User: What chemical problem does this site on NusG, the transcription antitermination factor from Flavobacteriaceae, pose for a minibinder?

Target: MPWYVVVRTKPQHEIKTAQFLEKAGIEVFCPVITEVRQWSDRKRKVTVPLFKSYIFVKIQEKDRNAIFNAPGVLGFLKWLQKPAIAKDDEIEAIRSWLNNDRLGDFQVNQLKEGDEVEIKSGKMTNKKAIVKEVGNKKLKLILNELGWTLTANIQDLV

Starting binder: MSSLVKPIYAALEDRYDNGLPVQDFVEVFAKLVKGKSMDELAELFKETAQDVFGMSEEHAKDAAEGILEVAEDESQMVTVIGSYFGDRYLALHV

In silico complex, binder last:
Amino acid sequence: MPWYVVVRTKPQHEIKTAQFLEKAGIEVFCPVITEVRQWSDRKRKVTVPLFKSYIFVKIQEKDRNAIFNAPGVLGFLKWLQKPAIAKDDEIEAIRSWLNNDRLGDFQVNQLKEGDEVEIKSGKMTNKKAIVKEVGNKKLKLILNELGWTLTANIQDLV
Amino acid sequence: MSSLVKPIYAALEDRYDNGLPVQDFVEVFAKLVKGKSMDELAELFKETAQDVFGMSEEHAKDAAEGILEVAEDESQMVTVIGSYFGDRYLALHV
């Protein structure tokens, strides 16, 4: 299958759900990042999912029941009365960015179901993953079907 | 058992038997539950999940809590629940 479907999870269950499904032999993409959070007089590093409340699953029909049995699953994301999808090349682009030592400061903007539809109806709906340079040191990747965006800063390597 | 569980099951069955998209069920579900508060929808979800889909009480409660956390209003909650029921019914009949 050349695409992933999007599974909605309970908040803060994205990683737990992904791990359960992976142990059941289902291919899941649940990317994580390290955030530095400020507590009054110190900073802490926490590992959080890149996409809140969603994981990407490479589904086969035989796997549907197992997905619903996983902890934290709230169903499949729908868009325009169809399962929302992310293409393999979009997922691989995200993987490539997260593994690139020159990229950091990742930020995600997730459109909610029912939000701005006009973006998806424009010229971009016919394209593969769109990567744009924004200024000299910022990149933007667009998940074409969802309209979700990932931005990253180009960093000097040590 | 809520008086709506049997109509919900019948609507799921009708949609499946006629090969209609899950969204068609979601529209029927929305009419069946018109006027329900978010708390009433959560109780209906738990009852239906247990009675129609055989979910344990613990699992049904946990899923209902998750749905309450993600739904911003009754309209979105209806869509989430309806899609859940429609997709899960399909999963049982694959």

Expert: The site mixes hydrophobic side chains, including the target's F68, L74 and F76, with charged ones such as R8, K10 and K78. A binder has to cover greasy surface while compensating any polar groups it takes out of water. All structures and binding outcomes here are computed, not measured.

User: With Q23->R and R88->V together, is the binder stronger or weaker than the start?

Expert: Far weaker, by prediction. In the start, binder R88 on helix 5 lies against target F68, and binder Q23 on helix 2 grazes target Q81. The mutant has no reliable bound structure, and neither mutation can be blamed alone. The start remains the running best.

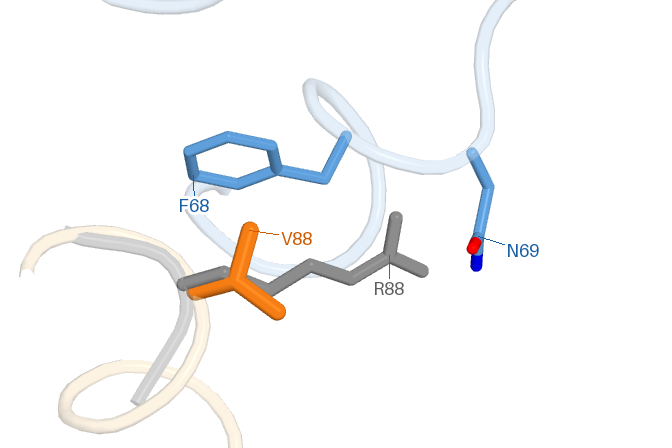
R88->V is overlaid on the earlier pose near target F68 and N69, with the old side chain gray, the new one orange and target residues blue. Each close-up shows one of several predicted models, with close polar atoms joined by dashes; the discussion ignores those that don't recur across predictions.

User: Suppose V70->L and V94->Q are present. Does it become a poorer binder?

Expert: No, a better one in the model, and both mutations carry forward. On helix 4, binder V70 rests on target P11 and L74, while the longer leucine lightly touches those two plus R8 and S53. Binder loop residue 94 meets target E61 either way. Elsewhere, binder D62, I67 and V80 gain packing against target K10, L74 and R8, respectively. The interface may settle more snugly, though the two mutations' contributions cannot be separated.

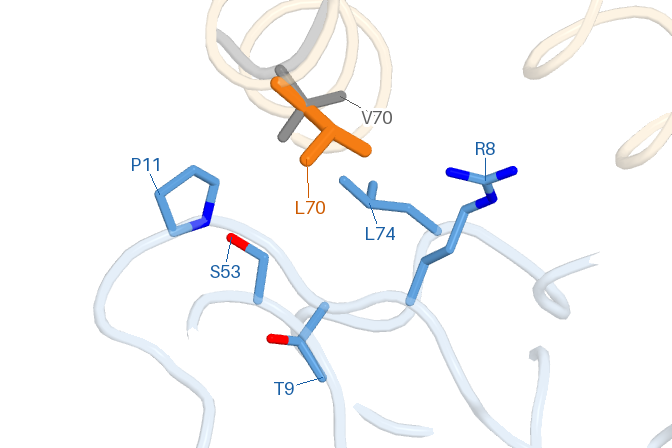
V70->L is shown with target R8, P11, S53 and L74.

User: How would you characterise the impact of E69->L on the bound state?

Expert: It is predicted to be greatly destabilised. Binder E69 on helix 4 sits against target P11, and with leucine the binder cannot be placed with confidence. Leucine might seem a natural partner for proline, so that contact does not explain the loss.

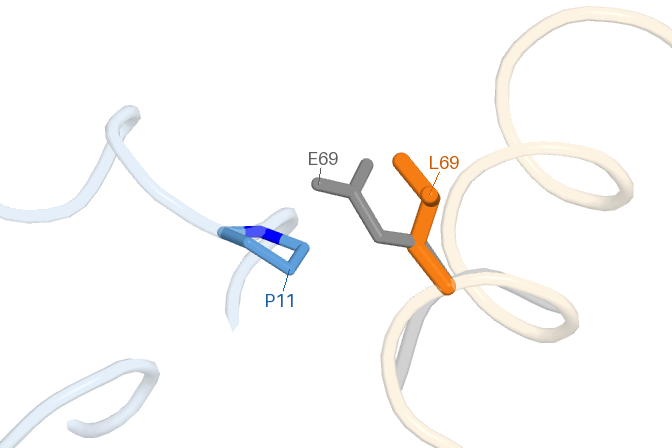
E69->L is overlaid on the earlier pose beside target P11.

User: Which better describes the A91->H mutant, stronger or weaker than the running best?

Expert: Much weaker, as computed. Binder A91 on helix 5 nestles against target R64, N65 and F68, and histidine leaves no dependable pose. A space that suits a methyl group probably cannot take a ring.

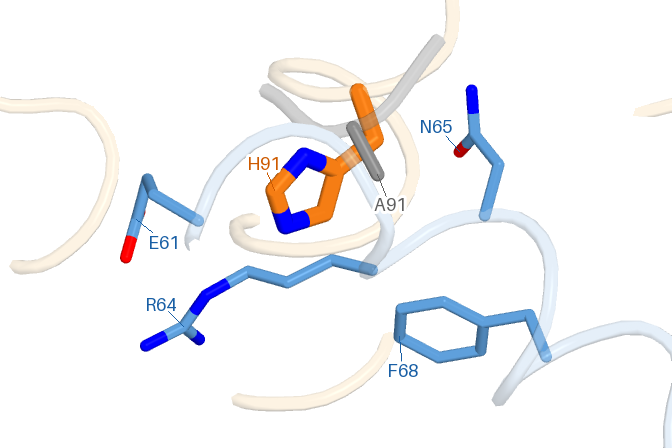
A91->H is shown with target R64, N65 and F68.

User: Would D87->H make it a poorer binder?

Expert: Yes, a far poorer one is predicted. Binder D87 on helix 5 touches target F68 and F76 and forms a salt bridge with K78. No convincing complex emerges for the mutant. Histidine is larger and mostly neutral, so it likely reproduces neither the fit nor the charge pairing.

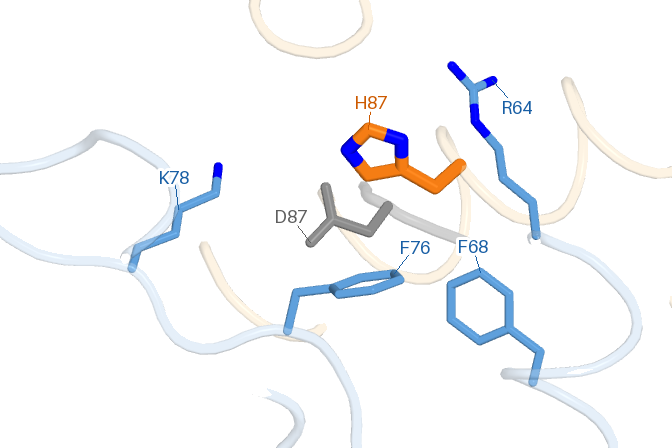
D87->H is shown with target F68, F76 and K78.

User: What does D62->N do to the bound state?

Expert: It sharply destabilises the modelled complex. Binder D62 on helix 4 lies against target K10 in a salt bridge, while the mutant's placement is uncertain. Asparagine has nearly the same shape without the charge, which suggests that the charge matters here.

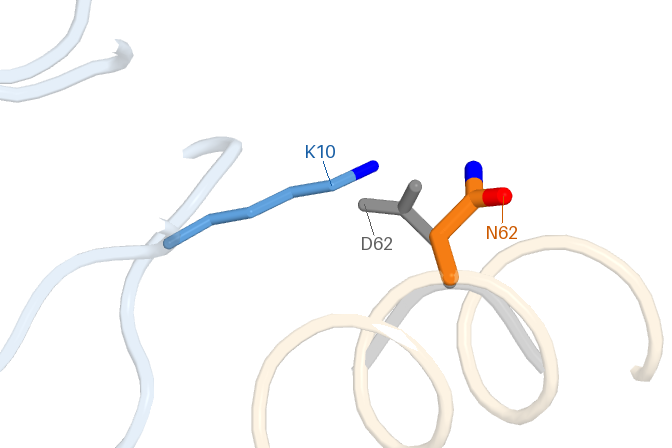
D62->N is overlaid on the earlier pose beside target K10.

User: Is the A63->T mutant a stronger or a weaker binder?

Expert: A stronger one by prediction, and it becomes the running best. Binder A63 on helix 4 just reaches target L74, and threonine brushes V73 as well. Binder Q23 and L70 now pack against target Q81 and R8, respectively, while binder V80 loses its packing on that arginine. The slightly larger side chain may fill spare room and adjust how the binder sits.

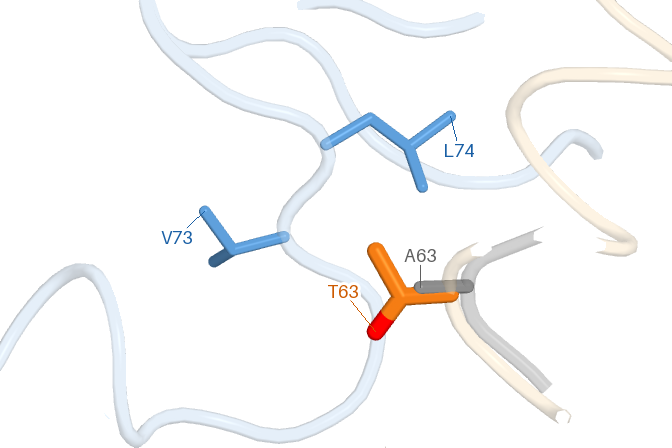
A63->T is shown with target V73 and L74.

User: Suppose D62->Y is present. Does binding suffer?

Expert: Yes, it is expected to weaken. Tyrosine still lies against target K10, reaches P71 and G72, and hydrogen bonds to H13, but the salt bridge from this position is gone. Binder E69 pairs with target K10 instead. Meanwhile, binder D87 slips off target F68, and binder R88 loses a hydrogen bond to target N69. The new contacts apparently do not repay these losses.

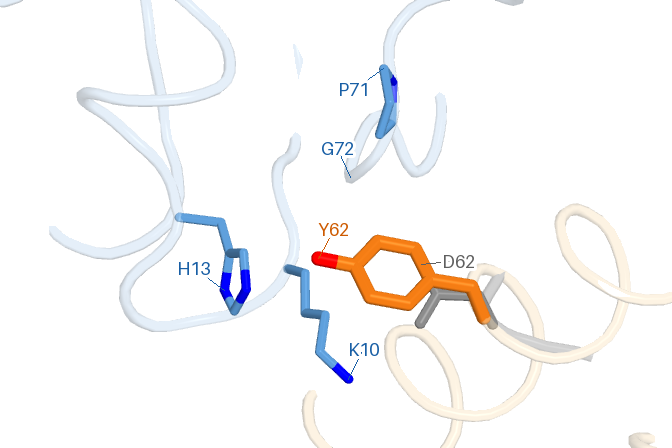
D62->Y is shown with target K10, H13, P71 and G72.

User: How does H59->I affect the bound state?

Expert: The computed bound state is destabilised. Binder H59 on helix 4 leans on target N69, whereas isoleucine finds no lasting partner. A flat, polar ring plausibly suits that amide better than a branched hydrocarbon does.

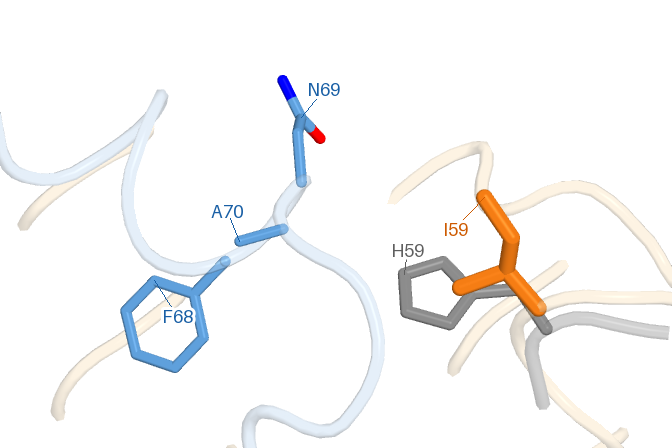
H59->I is shown with target F68, N69 and A70.

User: Do T63->V and I67->K together give a stronger or a weaker binder?

Expert: A far weaker one in the prediction. On helix 4, binder T63 skims target V73 and L74, and binder I67 presses on that same leucine. The mutant has no trustworthy pose. Burying a lysine charge against hydrophobic surface is a likely cost, but the valine's effect is not isolated.

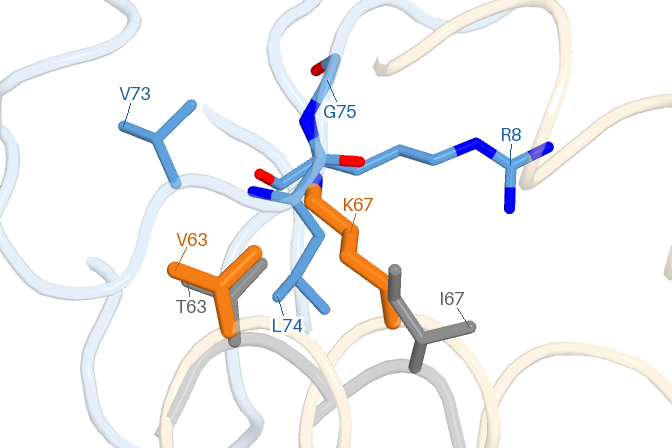
T63->V and I67->K are overlaid on the earlier pose near target R8, V73 and L74.

User: Would the binder be poorer with D87->E?

Expert: Yes, poorer as modelled. Glutamate keeps contact with target F68 but loses F76 and the salt bridge to K78, and binder Q23 comes away from target Q81. Since the charge is unchanged, the extra methylene probably puts the carboxylate in a less useful place.

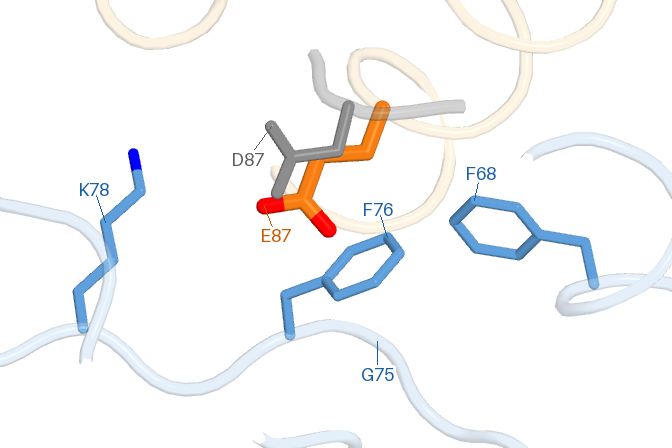
D87->E is shown with target F68, F76 and K78.

User: How would you characterise the impact of L70->F with A91->E?

Expert: The bound state is predicted to be strongly destabilised. Phenylalanine keeps leucine's contacts with target R8 and L74 and adds S53 and Y54. Glutamate gives up alanine's contact with target F68, but forms a salt bridge with R64 and a hydrogen bond to the N65 backbone. Binder R88 switches its hydrogen bond from target N69 to N65, and binder Q23 and D62 lose packing on target Q81 and K10. The added bulk may displace the binder, though either mutation could be responsible.

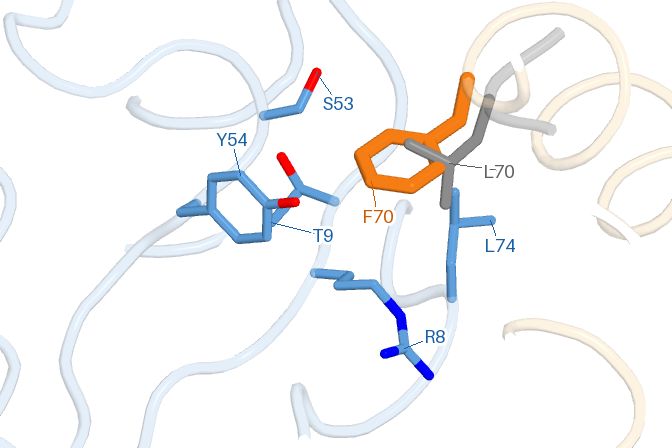
L70->F is shown with target R8, S53, Y54 and L74.

User: Is a mutant with L70->T and R88->I stronger or weaker than the running best?

Expert: Much weaker, the model says. Threonine hydrogen bonds to target R8 and touches P11, but gives up leucine's packing on L74. Isoleucine still meets target F68 but cannot make arginine's hydrogen bond to N69. Binder Q23 and E69 also lose their packing on target Q81 and P11. Both lost hydrophobic cover and the lost hydrogen bond may contribute.

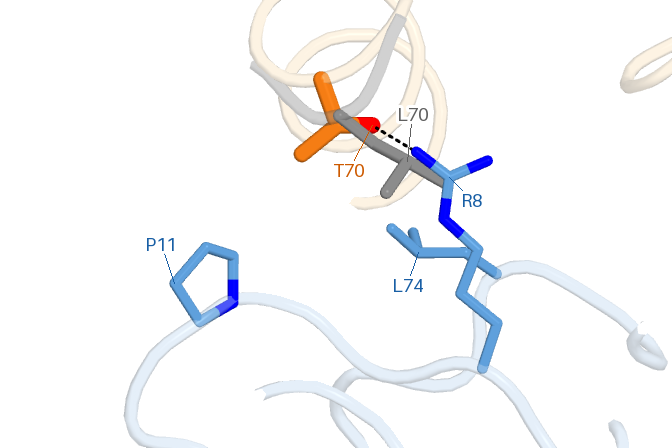
L70->T is shown with target R8, P11 and L74.

User: Suppose S83->E is present. Does it become a poorer binder?

Expert: No, it is predicted to bind better and becomes the running best. Binder S83 on helix 5 hardly reaches target K78. Glutamate lies along that lysine and forms a salt bridge with target R8, against which binder V80 packs again. A longer, acidic side chain seems well matched to these two basic neighbours.

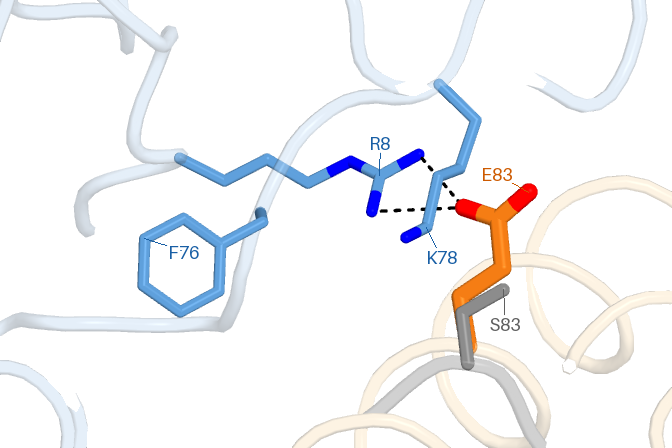
S83->E is shown with target R8, F76 and K78.

User: What is the impact of D87->F on the bound state?

Expert: A large destabilisation is computed. The ring keeps contact with target F68 and F76 and adds P83, but cannot form aspartate's salt bridge. Target K78 instead pairs with binder E83 and hydrogen bonds to binder Q23. Binder Q23, I67 and V80 lose packing on target Q81, L74 and R8, respectively. Despite its aromatic neighbours, this position appears to need a short acid.

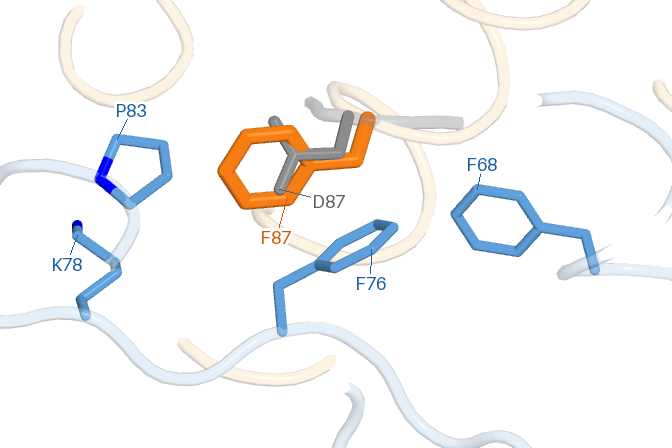
D87->F is shown with target F68, F76, K78 and P83.

User: Which better describes D87->P with R88->E, a stronger binder or a weaker one?

Expert: A far weaker one is expected. In the running best, both binder residues touch target F68, with the aspartate also engaging target F76 and K78 and the arginine hydrogen bonding to target N69. The mutant yields no reliable arrangement. Proline removes the acid and may distort helix 5, while glutamate reverses the charge next door, and their effects cannot be told apart.

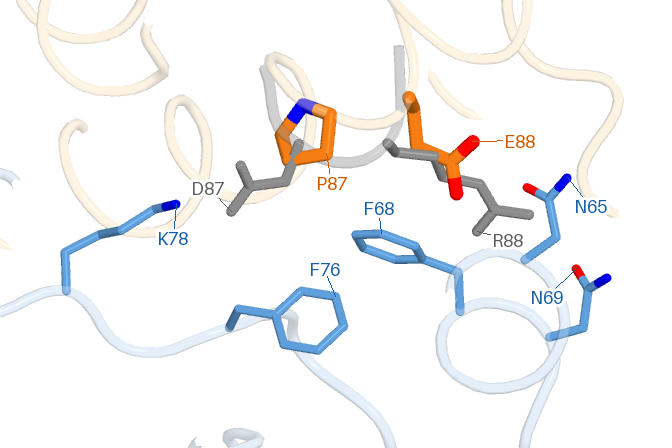
D87->P and R88->E are overlaid on the earlier pose near target F68, N69, F76 and K78.

User: Which design is best overall?

Expert: The one carrying A63->T, V70->L, S83->E and V94->Q. It is predicted to bind far better than the start, with a confidently modelled interface.

Final binder: MSSLVKPIYAALEDRYDNGLPVQDFVEVFAKLVKGKSMDELAELFKETAQDVFGMSEEHAKDTAEGILELAEDESQMVTVIGEYFGDRYLALHQ

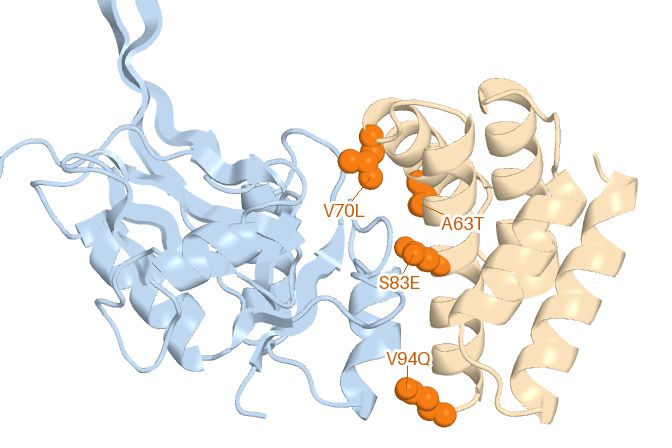
The final complex is shown with the target pale blue, the binder pale orange and side chains that differ from the start as orange spheres.

User: So what does this target want from a binder?

Expert: The predictions favor hydrophobic packing bordered by well-placed acids. Binder I67, L70 and Y84 cover target L74, while binder Y84, D87, R88 and A91 surround target F68. Aspartates at binder positions 62 and 87 pair with target K10 and K78, and glutamate at 83 reaches target R8. In support, they favor threonine over alanine at binder position 63, and histidine over isoleucine at 59. Binder R88 and Q94 hydrogen bond to target N69 and E61, though neither is varied alone.

The predictions argue against removing the charge at binder position 62, replacing D87 even with glutamate, putting leucine at 69, or adding bulk at 91. Less certainly, they discourage lysine at 67. Extra contacts are not enough in themselves, so the favored side chains are those that add an interaction while leaving the salt bridges to target K10 and K78 in place.